User: The target is SpoIIAA-like, from Pontibacter.

Target sequence: MVPEAPDYIVIKIKEEDKLLSNVWQRSVTSEEYRAGLSLVKQYLLQHDIHLWLADSRKLANVTFEDQQWLIKKLVPELLTSKLQKIARVMHADVFTYISFEQQMERAYQNHPILAETAQFTSVEAALSWLYLKG

Starting minibinder sequence: SREEVERKLERALEALAEAAARRRGGDPRRFERIARAVVRLVRELESAGDFDKAIEQLEAIEEYVRRLEQQ

A model of the two together, with the target as the first chain:
Amino acid sequence: MVPEAPDYIVIKIKEEDKLLSNVWQRSVTSEEYRAGLSLVKQYLLQHDIHLWLADSRKLANVTFEDQQWLIKKLVPELLTSKLQKIARVMHADVFTYISFEQQMERAYQNHPILAETAQFTSVEAALSWLYLKG
Amino acid sequence: SREEVERKLERALEALAEAAARRRGGDPRRFERIARAVVRLVRELESAGDFDKAIEQLEAIEEYVRRLEQQ
């Protein structure tokens, strides 16, 4: 299933695998970032989704304020979801891995653990990890 | 090569440990976070056979640590 979405984000749902994938198509404004993630959230809550793959390799210029919005506004709405595993795909950049560790620490300080979350440099690696039975 | 990656990884981790011992940057858990991120990325790149990229990222972290010491 490929839900309708703005041109800057593609969303795909594989219901048989309980997988939602979103692929950012370009750099976006803060408004587009928040709108795109709000749309993803709607689908995560409306469908029986356990696995979320977020391909953010083309995503740039996400501000500190956008990250705060994610942790403080978006994540709480997802606490009622059935998410089990979240994979983020980024380019091979050690600073995005450092930032990711910092984001996870901040999220854990604000909320119960939503889902097991990890970062990867390729969609193939992310999918392999997502499909591992725990 | 894998040997070069491992040598640079050891060097980067030593630099991080030395920076942590001197208590630069405030929170000592900051250096632990950096070390975890470095190891995770390097191990993934080694597994994919992307040794040149791993070396590039290790050099970036060594430069970052050096700049932290300069403040």

Reply: The structures here are computed rather than measured, so every effect on binding is a prediction.

User: What do the binder mutations I34V, V39T and I61F do in the first trial?

Reply: This variant is predicted to bind better and becomes the baseline. On binder helix 3, Ile61 lies against target Val94 and Phe95, whereas Phe61 meets Val94 and Ile98. On helix 2, Val34 keeps the contact with target Ile98, and position 39 still has no lasting partner. The aromatic ring may suit this hydrophobic patch, but no mutation can be credited alone.

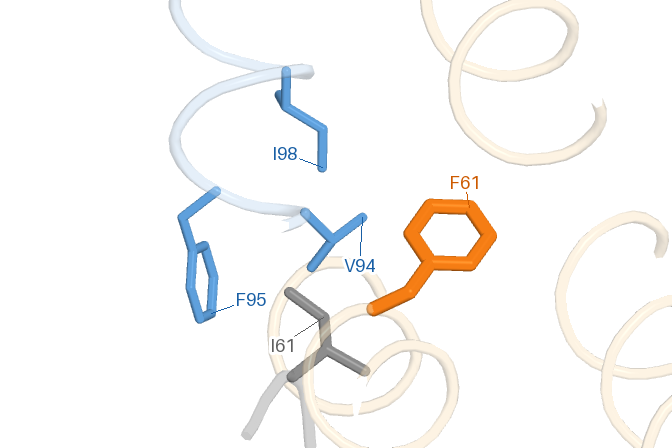
I61F beside target Val94, Phe95 and Ile98, with the old side chain gray, the new one orange and target residues blue. Only one of the repeated predictions is pictured each time, with dashes for its possible hydrogen bonds; a bond that most other predictions lack is treated as absent in the text.

User: From that baseline, what about A37W, R40V and Y64V?

Reply: The design ranks far worse, with no reliable placement on the target. In the baseline, binder Ala37 sits against target Glu101 and Arg40 against target Ala118 and Phe120, while Tyr64 touches target Ile98 and hydrogen-bonds to Gln102. Tryptophan may crowd the interface, and the valines may fall short of their partners.

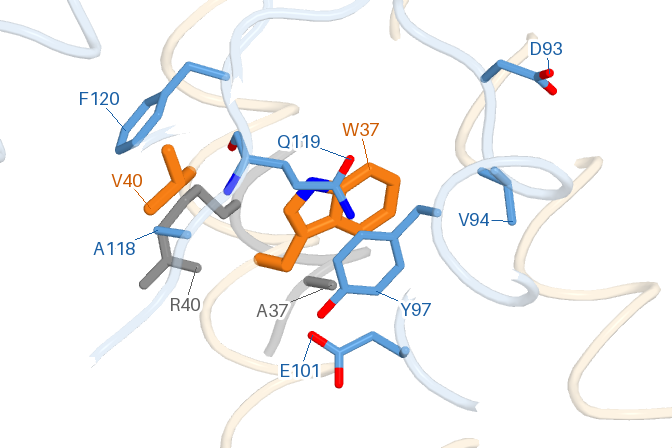
A37W and R40V with nearby target residues, including Tyr97, Glu101, Ala118 and Phe120.

User: How does V34I with L41V fare?

Reply: It is expected to reduce affinity sharply, and the binding arrangement becomes uncertain. Binder Leu41 normally nestles among target Ala92, Val94 and Tyr97, which a shorter valine may struggle to reach. Ile34 already contacts target Ile98 in the starting design, making L41V the likelier cause, though it is not tested alone.

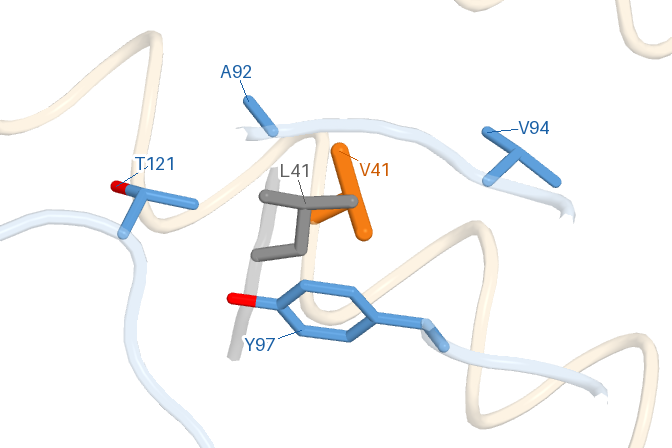
L41V among target Ala92, Val94, Tyr97 and Thr121.

User: And V34I with E44V and Q57D?

Reply: Predicted binding is much worse, with no dependable complex. Binder Glu44 ordinarily hydrogen-bonds to the backbones and side chains of target Thr121 and Ser122, while resting against Phe120 and Ala125. A valine side chain cannot form those bonds. Aspartate may also be too short to preserve the bond from binder Gln57 to the backbone of target Val94.

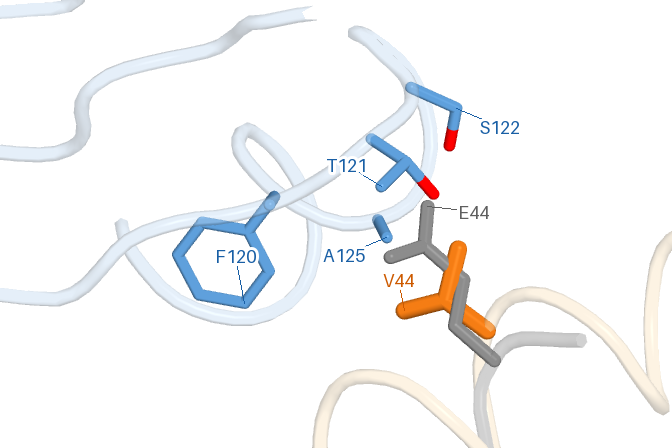
E44V near target Phe120, Thr121, Ser122 and Ala125.

User: What happens with R33M, E44N and Q57R?

Reply: This trial ranks far worse too, and its geometry is unresolved. Methionine cannot reproduce the salt bridge from binder Arg33 to target Glu101. Asn44 is polar but shorter than glutamate and uncharged, probably a poorer match for the target's Thr121 and Ser122 loop. Arg57 adds bulk and charge where glutamine bonds to the target backbone.

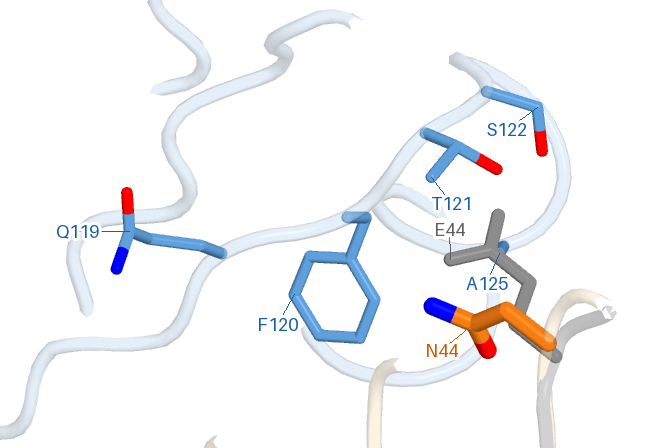
E44N laid onto the earlier design's pose, near target Phe120, Thr121 and Ser122.

User: What is the effect of R33Y and F61M?

Reply: The modelled interaction gets weaker. Binder Tyr33 gives up the salt bridge to target Glu101, although it lies against Ile98, Glu101 and Gln102 and hydrogen-bonds to the last. Binder Met61 keeps target Ile98 but loses Val94, and Arg40 leaves target Ala118 and Phe120. The new contacts apparently do not repay these losses.

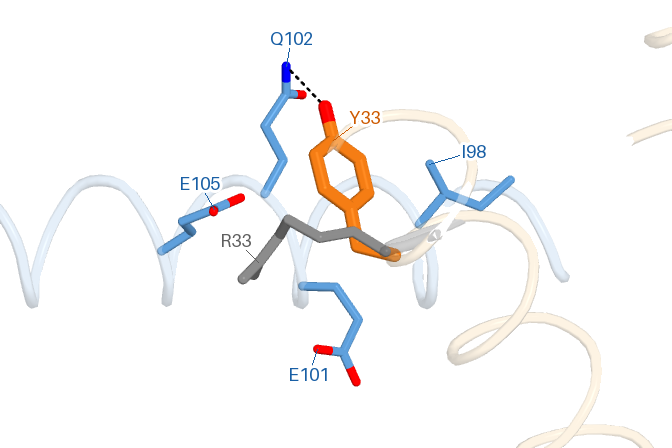
R33Y with target Ile98, Glu101, Gln102 and Glu105, the old binder laid onto the new pose.

User: How about R40E and F61Y?

Reply: That pair is predicted to bind far worse. Where binder Arg40 lies along target Ala118 and Phe120, Glu40 puts a negative charge near target Glu101, suggesting repulsion. Binder Glu44 also loses its bonds to target Ser122. Tyr61 retains target Val94 and Ile98, though its hydroxyl may carry a cost in hydrophobic surroundings.

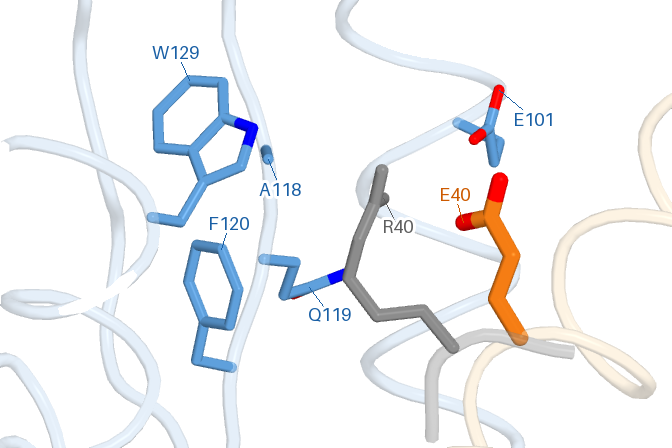
R40E with target Glu101, Ala118, Gln119, Phe120 and Trp129.

User: What do E14R and S47D change?

Reply: The ranking is about the same, so neither is carried forward. Binder positions 14, on helix 1, and 47, on helix 2, make no persistent target contact before or after, which may be why their changes in charge are tolerated.

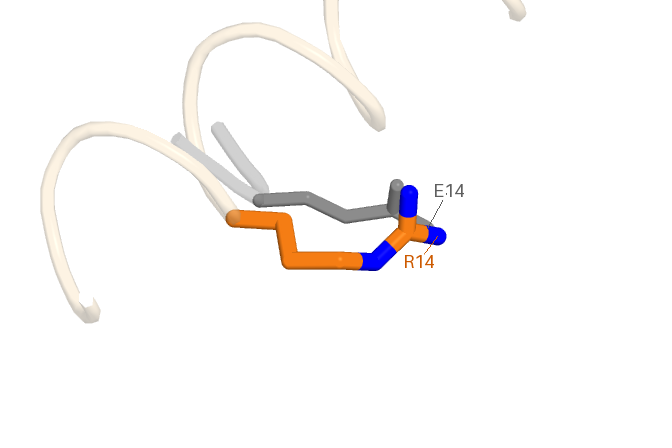
E14R, with no target residue close enough to be drawn.

User: And K53I together with F61Y?

Reply: The modelled interaction gets much weaker. Binder position 53 only grazes target Ala92 with either side chain. Tyr61 just brushes target Val94, whereas Phe61 sits against both Val94 and Ile98, and binder Glu44 loses its bond to the backbone of target Ser122. Both trials containing F61Y fare badly, hinting that the hydroxyl is unwelcome, but neither isolates it.

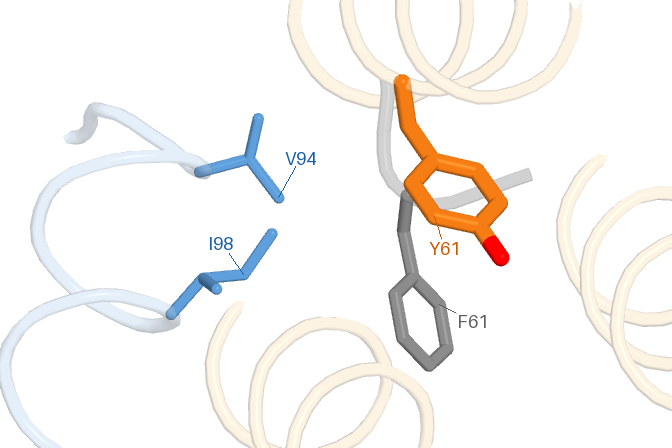
F61Y beside target Val94 and Ile98.

User: What comes of R40W, A60L and F61W?

Reply: They are expected to reduce affinity greatly, and no trustworthy arrangement emerges. All add bulk at existing contacts: binder Arg40 by target Ala118 and Phe120, Ala60 by target Phe95, and Phe61 by target Val94 and Ile98. Overcrowding is a plausible explanation.

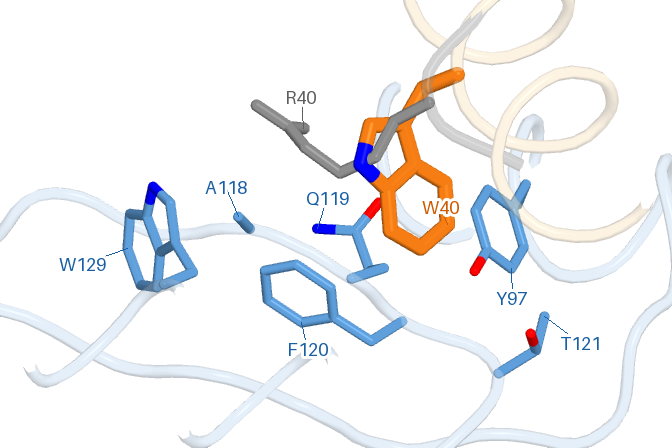
R40W with surrounding target residues, including Tyr97, Ala118, Phe120 and Trp129.

User: How do E44D and Y64D compare with the baseline?

Reply: They rank far worse, and the binder shifts. Asp44 keeps the charge but bonds to target Tyr97 in place of Thr121 and Ser122, suggesting that glutamate's extra length matters. Binder Asp64 loses tyrosine's contacts with target Ile98 and Gln102 and finds no stable replacement. Either loss could contribute.

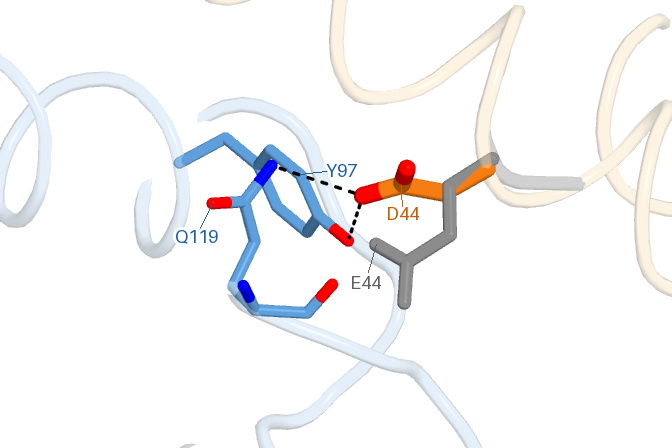
E44D near target Tyr97 and Gln119, the old binder laid onto the new pose.

User: What about F31E and A37N?

Reply: This variant is predicted to bind much worse. Binder Asn37 adds a hydrogen bond to target Glu101 and contact with Tyr97, but Val34 loses target Ile98 and Arg40 loses target Ala118. Glu31 gives up phenylalanine's faint contact with target Gln102, and binder Asp27 ends up near the like charge of target Glu105. A new hydrogen bond seemingly cannot offset a disturbed fit around it.

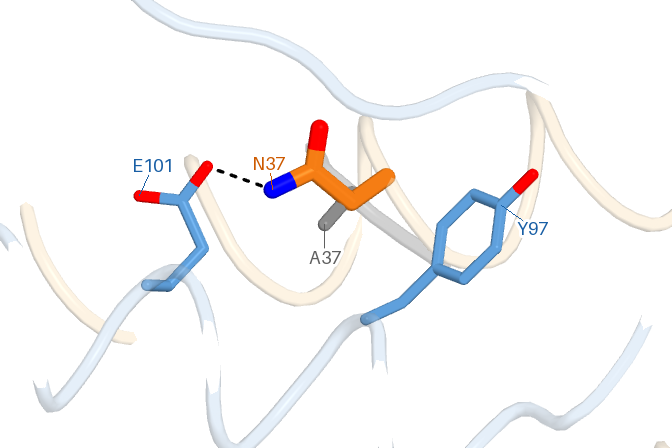
A37N beside target Tyr97 and Glu101.

User: What happens with A19V and A60G?

Reply: The pair is expected to enhance affinity, and both mutations join the baseline. Binder Val19, like the alanine before it, has no sustained target contact. Ala60 rests on target Phe95, whereas Gly60 only skims Val94 and Phe95, and binder Phe61 eases away from target Ile98. These contacts do not explain the gain, and the two mutations' effects cannot be separated.

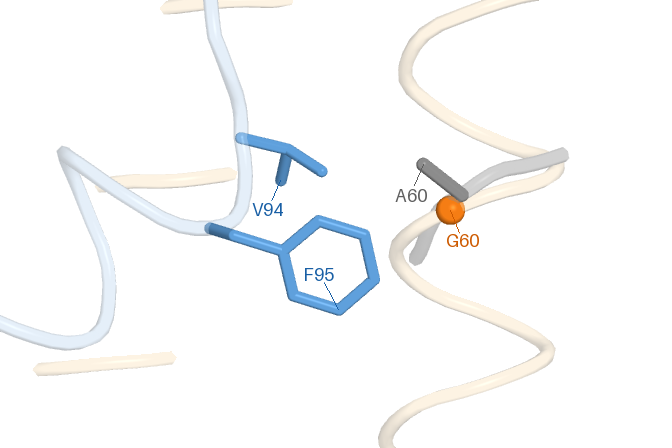
A60G beside target Val94 and Phe95.

User: On this baseline, how do A37R, L41Y and Y64I fare?

Reply: The result ranks far worse and cannot be placed reliably. Arginine and tyrosine may overfill the spaces that binder Ala37 occupies by target Glu101, and Leu41 by target Ala92, Val94 and Tyr97. Ile64 also lacks the hydroxyl for bonding to target Gln102.

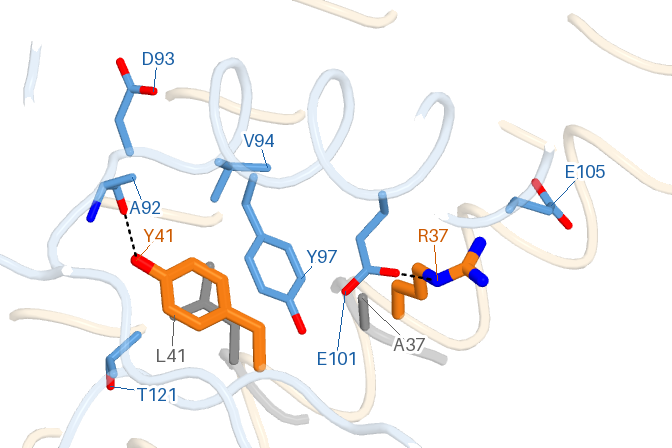
L41Y and A37R among target residues including Ala92, Val94, Tyr97 and Glu101.

User: And V38M with E44I?

Reply: Predicted binding is far worse, leaving no credible structure to inspect. Binder Val38 fits against target Val94 and Ile98, where methionine may be too long. Ile44 cannot supply glutamate's hydrogen bonds to target Thr121 and Ser122, a loss consistent with the earlier replacements there.

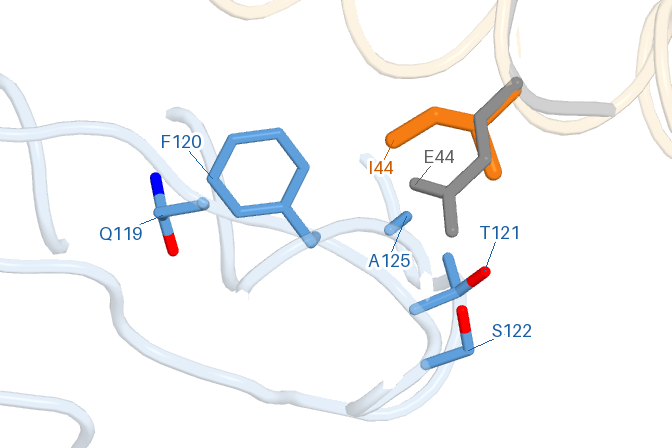
E44I laid onto the earlier design's pose, near target Phe120, Thr121, Ser122 and Ala125.

User: What do A37E, R40V and F61L do?

Reply: The modelled interaction becomes much weaker, and the binder changes position. Its residue 37 leaves target Glu101 for Tyr97, Phe120 and hydrogen bonds with Thr121, perhaps because the glutamates repel. Val40 loses target Ala118 and Phe120 and scarcely reaches Thr121, while Leu61 stays as marginal as Phe61 now is. Binder Arg33 also loses its salt bridge to target Glu101.

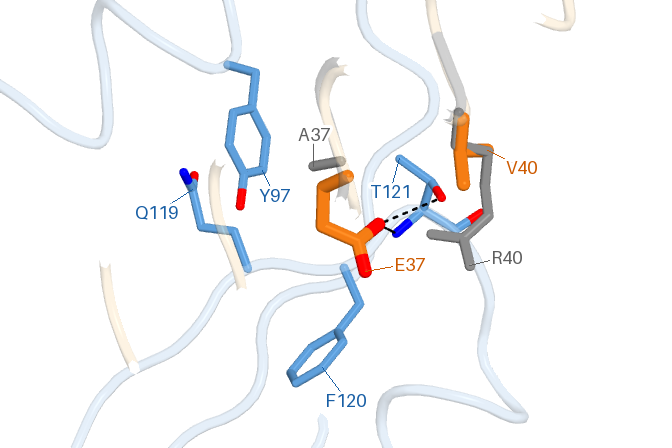
A37E and R40V with target Tyr97, Gln119, Phe120 and Thr121, the old binder laid onto the new pose.

User: How about R33Y, V34I and R40E?

Reply: Together they are expected to reduce affinity steeply, with no well-defined complex. The binder loses two arginines and gains a glutamate, probably a poor match for acidic target Glu101 and Glu105. V34I restores a starting residue that contacts target Ile98, so it seems less suspect.

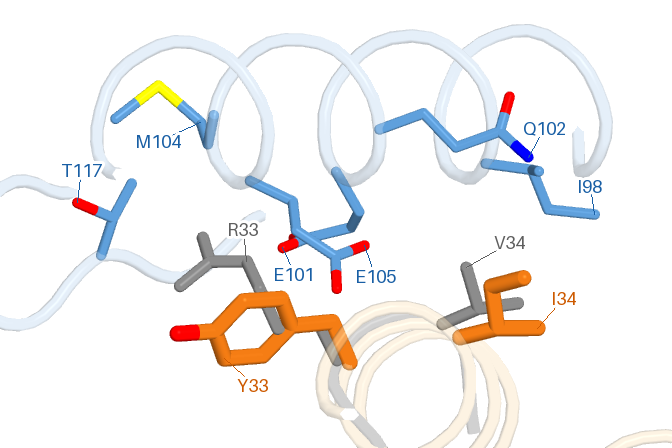
R33Y and V34I laid onto the earlier design's pose, near target Ile98, Glu101, Gln102 and Glu105.

User: And R30Y with R33Y?

Reply: This design ranks far worse. Binder position 30 swaps a glancing contact with target Glu105 for one with Gln102. Tyr33 hydrogen-bonds to target Glu105 but forfeits the salt bridge to Glu101, and binder Val38 loses target Ile98. Binder Arg29 and Arg36 form new salt bridges without rescuing the prediction, so where the charge sits may matter.

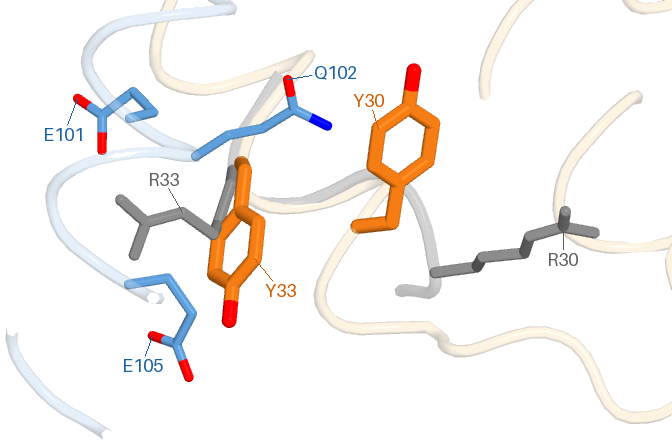
R33Y and R30Y with target Glu101, Gln102 and Glu105, the old binder laid onto the new pose.

User: Which design is best overall?

Reply: The baseline carrying A19V, I34V, V39T, A60G and I61F. It is predicted to bind far better than the start, and its interface is modelled with confidence.

Final sequence: SREEVERKLERALEALAEVAARRRGGDPRRFERVARAVTRLVRELESAGDFDKAIEQLEGFEEYVRRLEQQ

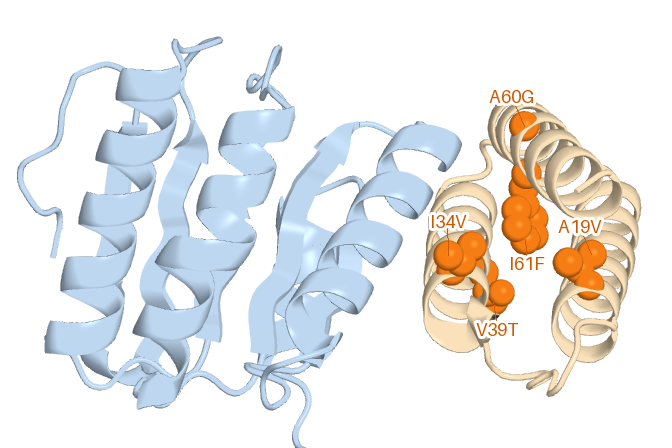
The whole final complex, with the target pale blue, the binder pale orange and side chains that differ from the start as orange spheres.

User: What does this target want from a binder?

Reply: The predictions favor a hydrophobic center on binder helix 2, with Val34, Val38, Leu41 and Leu45 covering target Ala92, Val94, Tyr97 and Ile98. Around it, they favor glutamate at 44 to reach target Thr121 and Ser122, arginine at 33 to pair with target Glu101, a small alanine at 37, and arginine at 40 along target Ala118 and Phe120.

On helix 3, they favor Gln57 bonding to the backbone of target Val94, and Tyr64 joining target Ile98 and Gln102. Gly60 and Phe61 belong to the preferred combinations, though both end up touching the target only lightly.

Since mutations come in groups, each preference is an inference. The predictions argue against adding negative charge near target Glu101, enlarging binder residue 37, resizing Leu41, putting tyrosine at 33 or 61, and replacing Glu44 with anything shorter or nonpolar.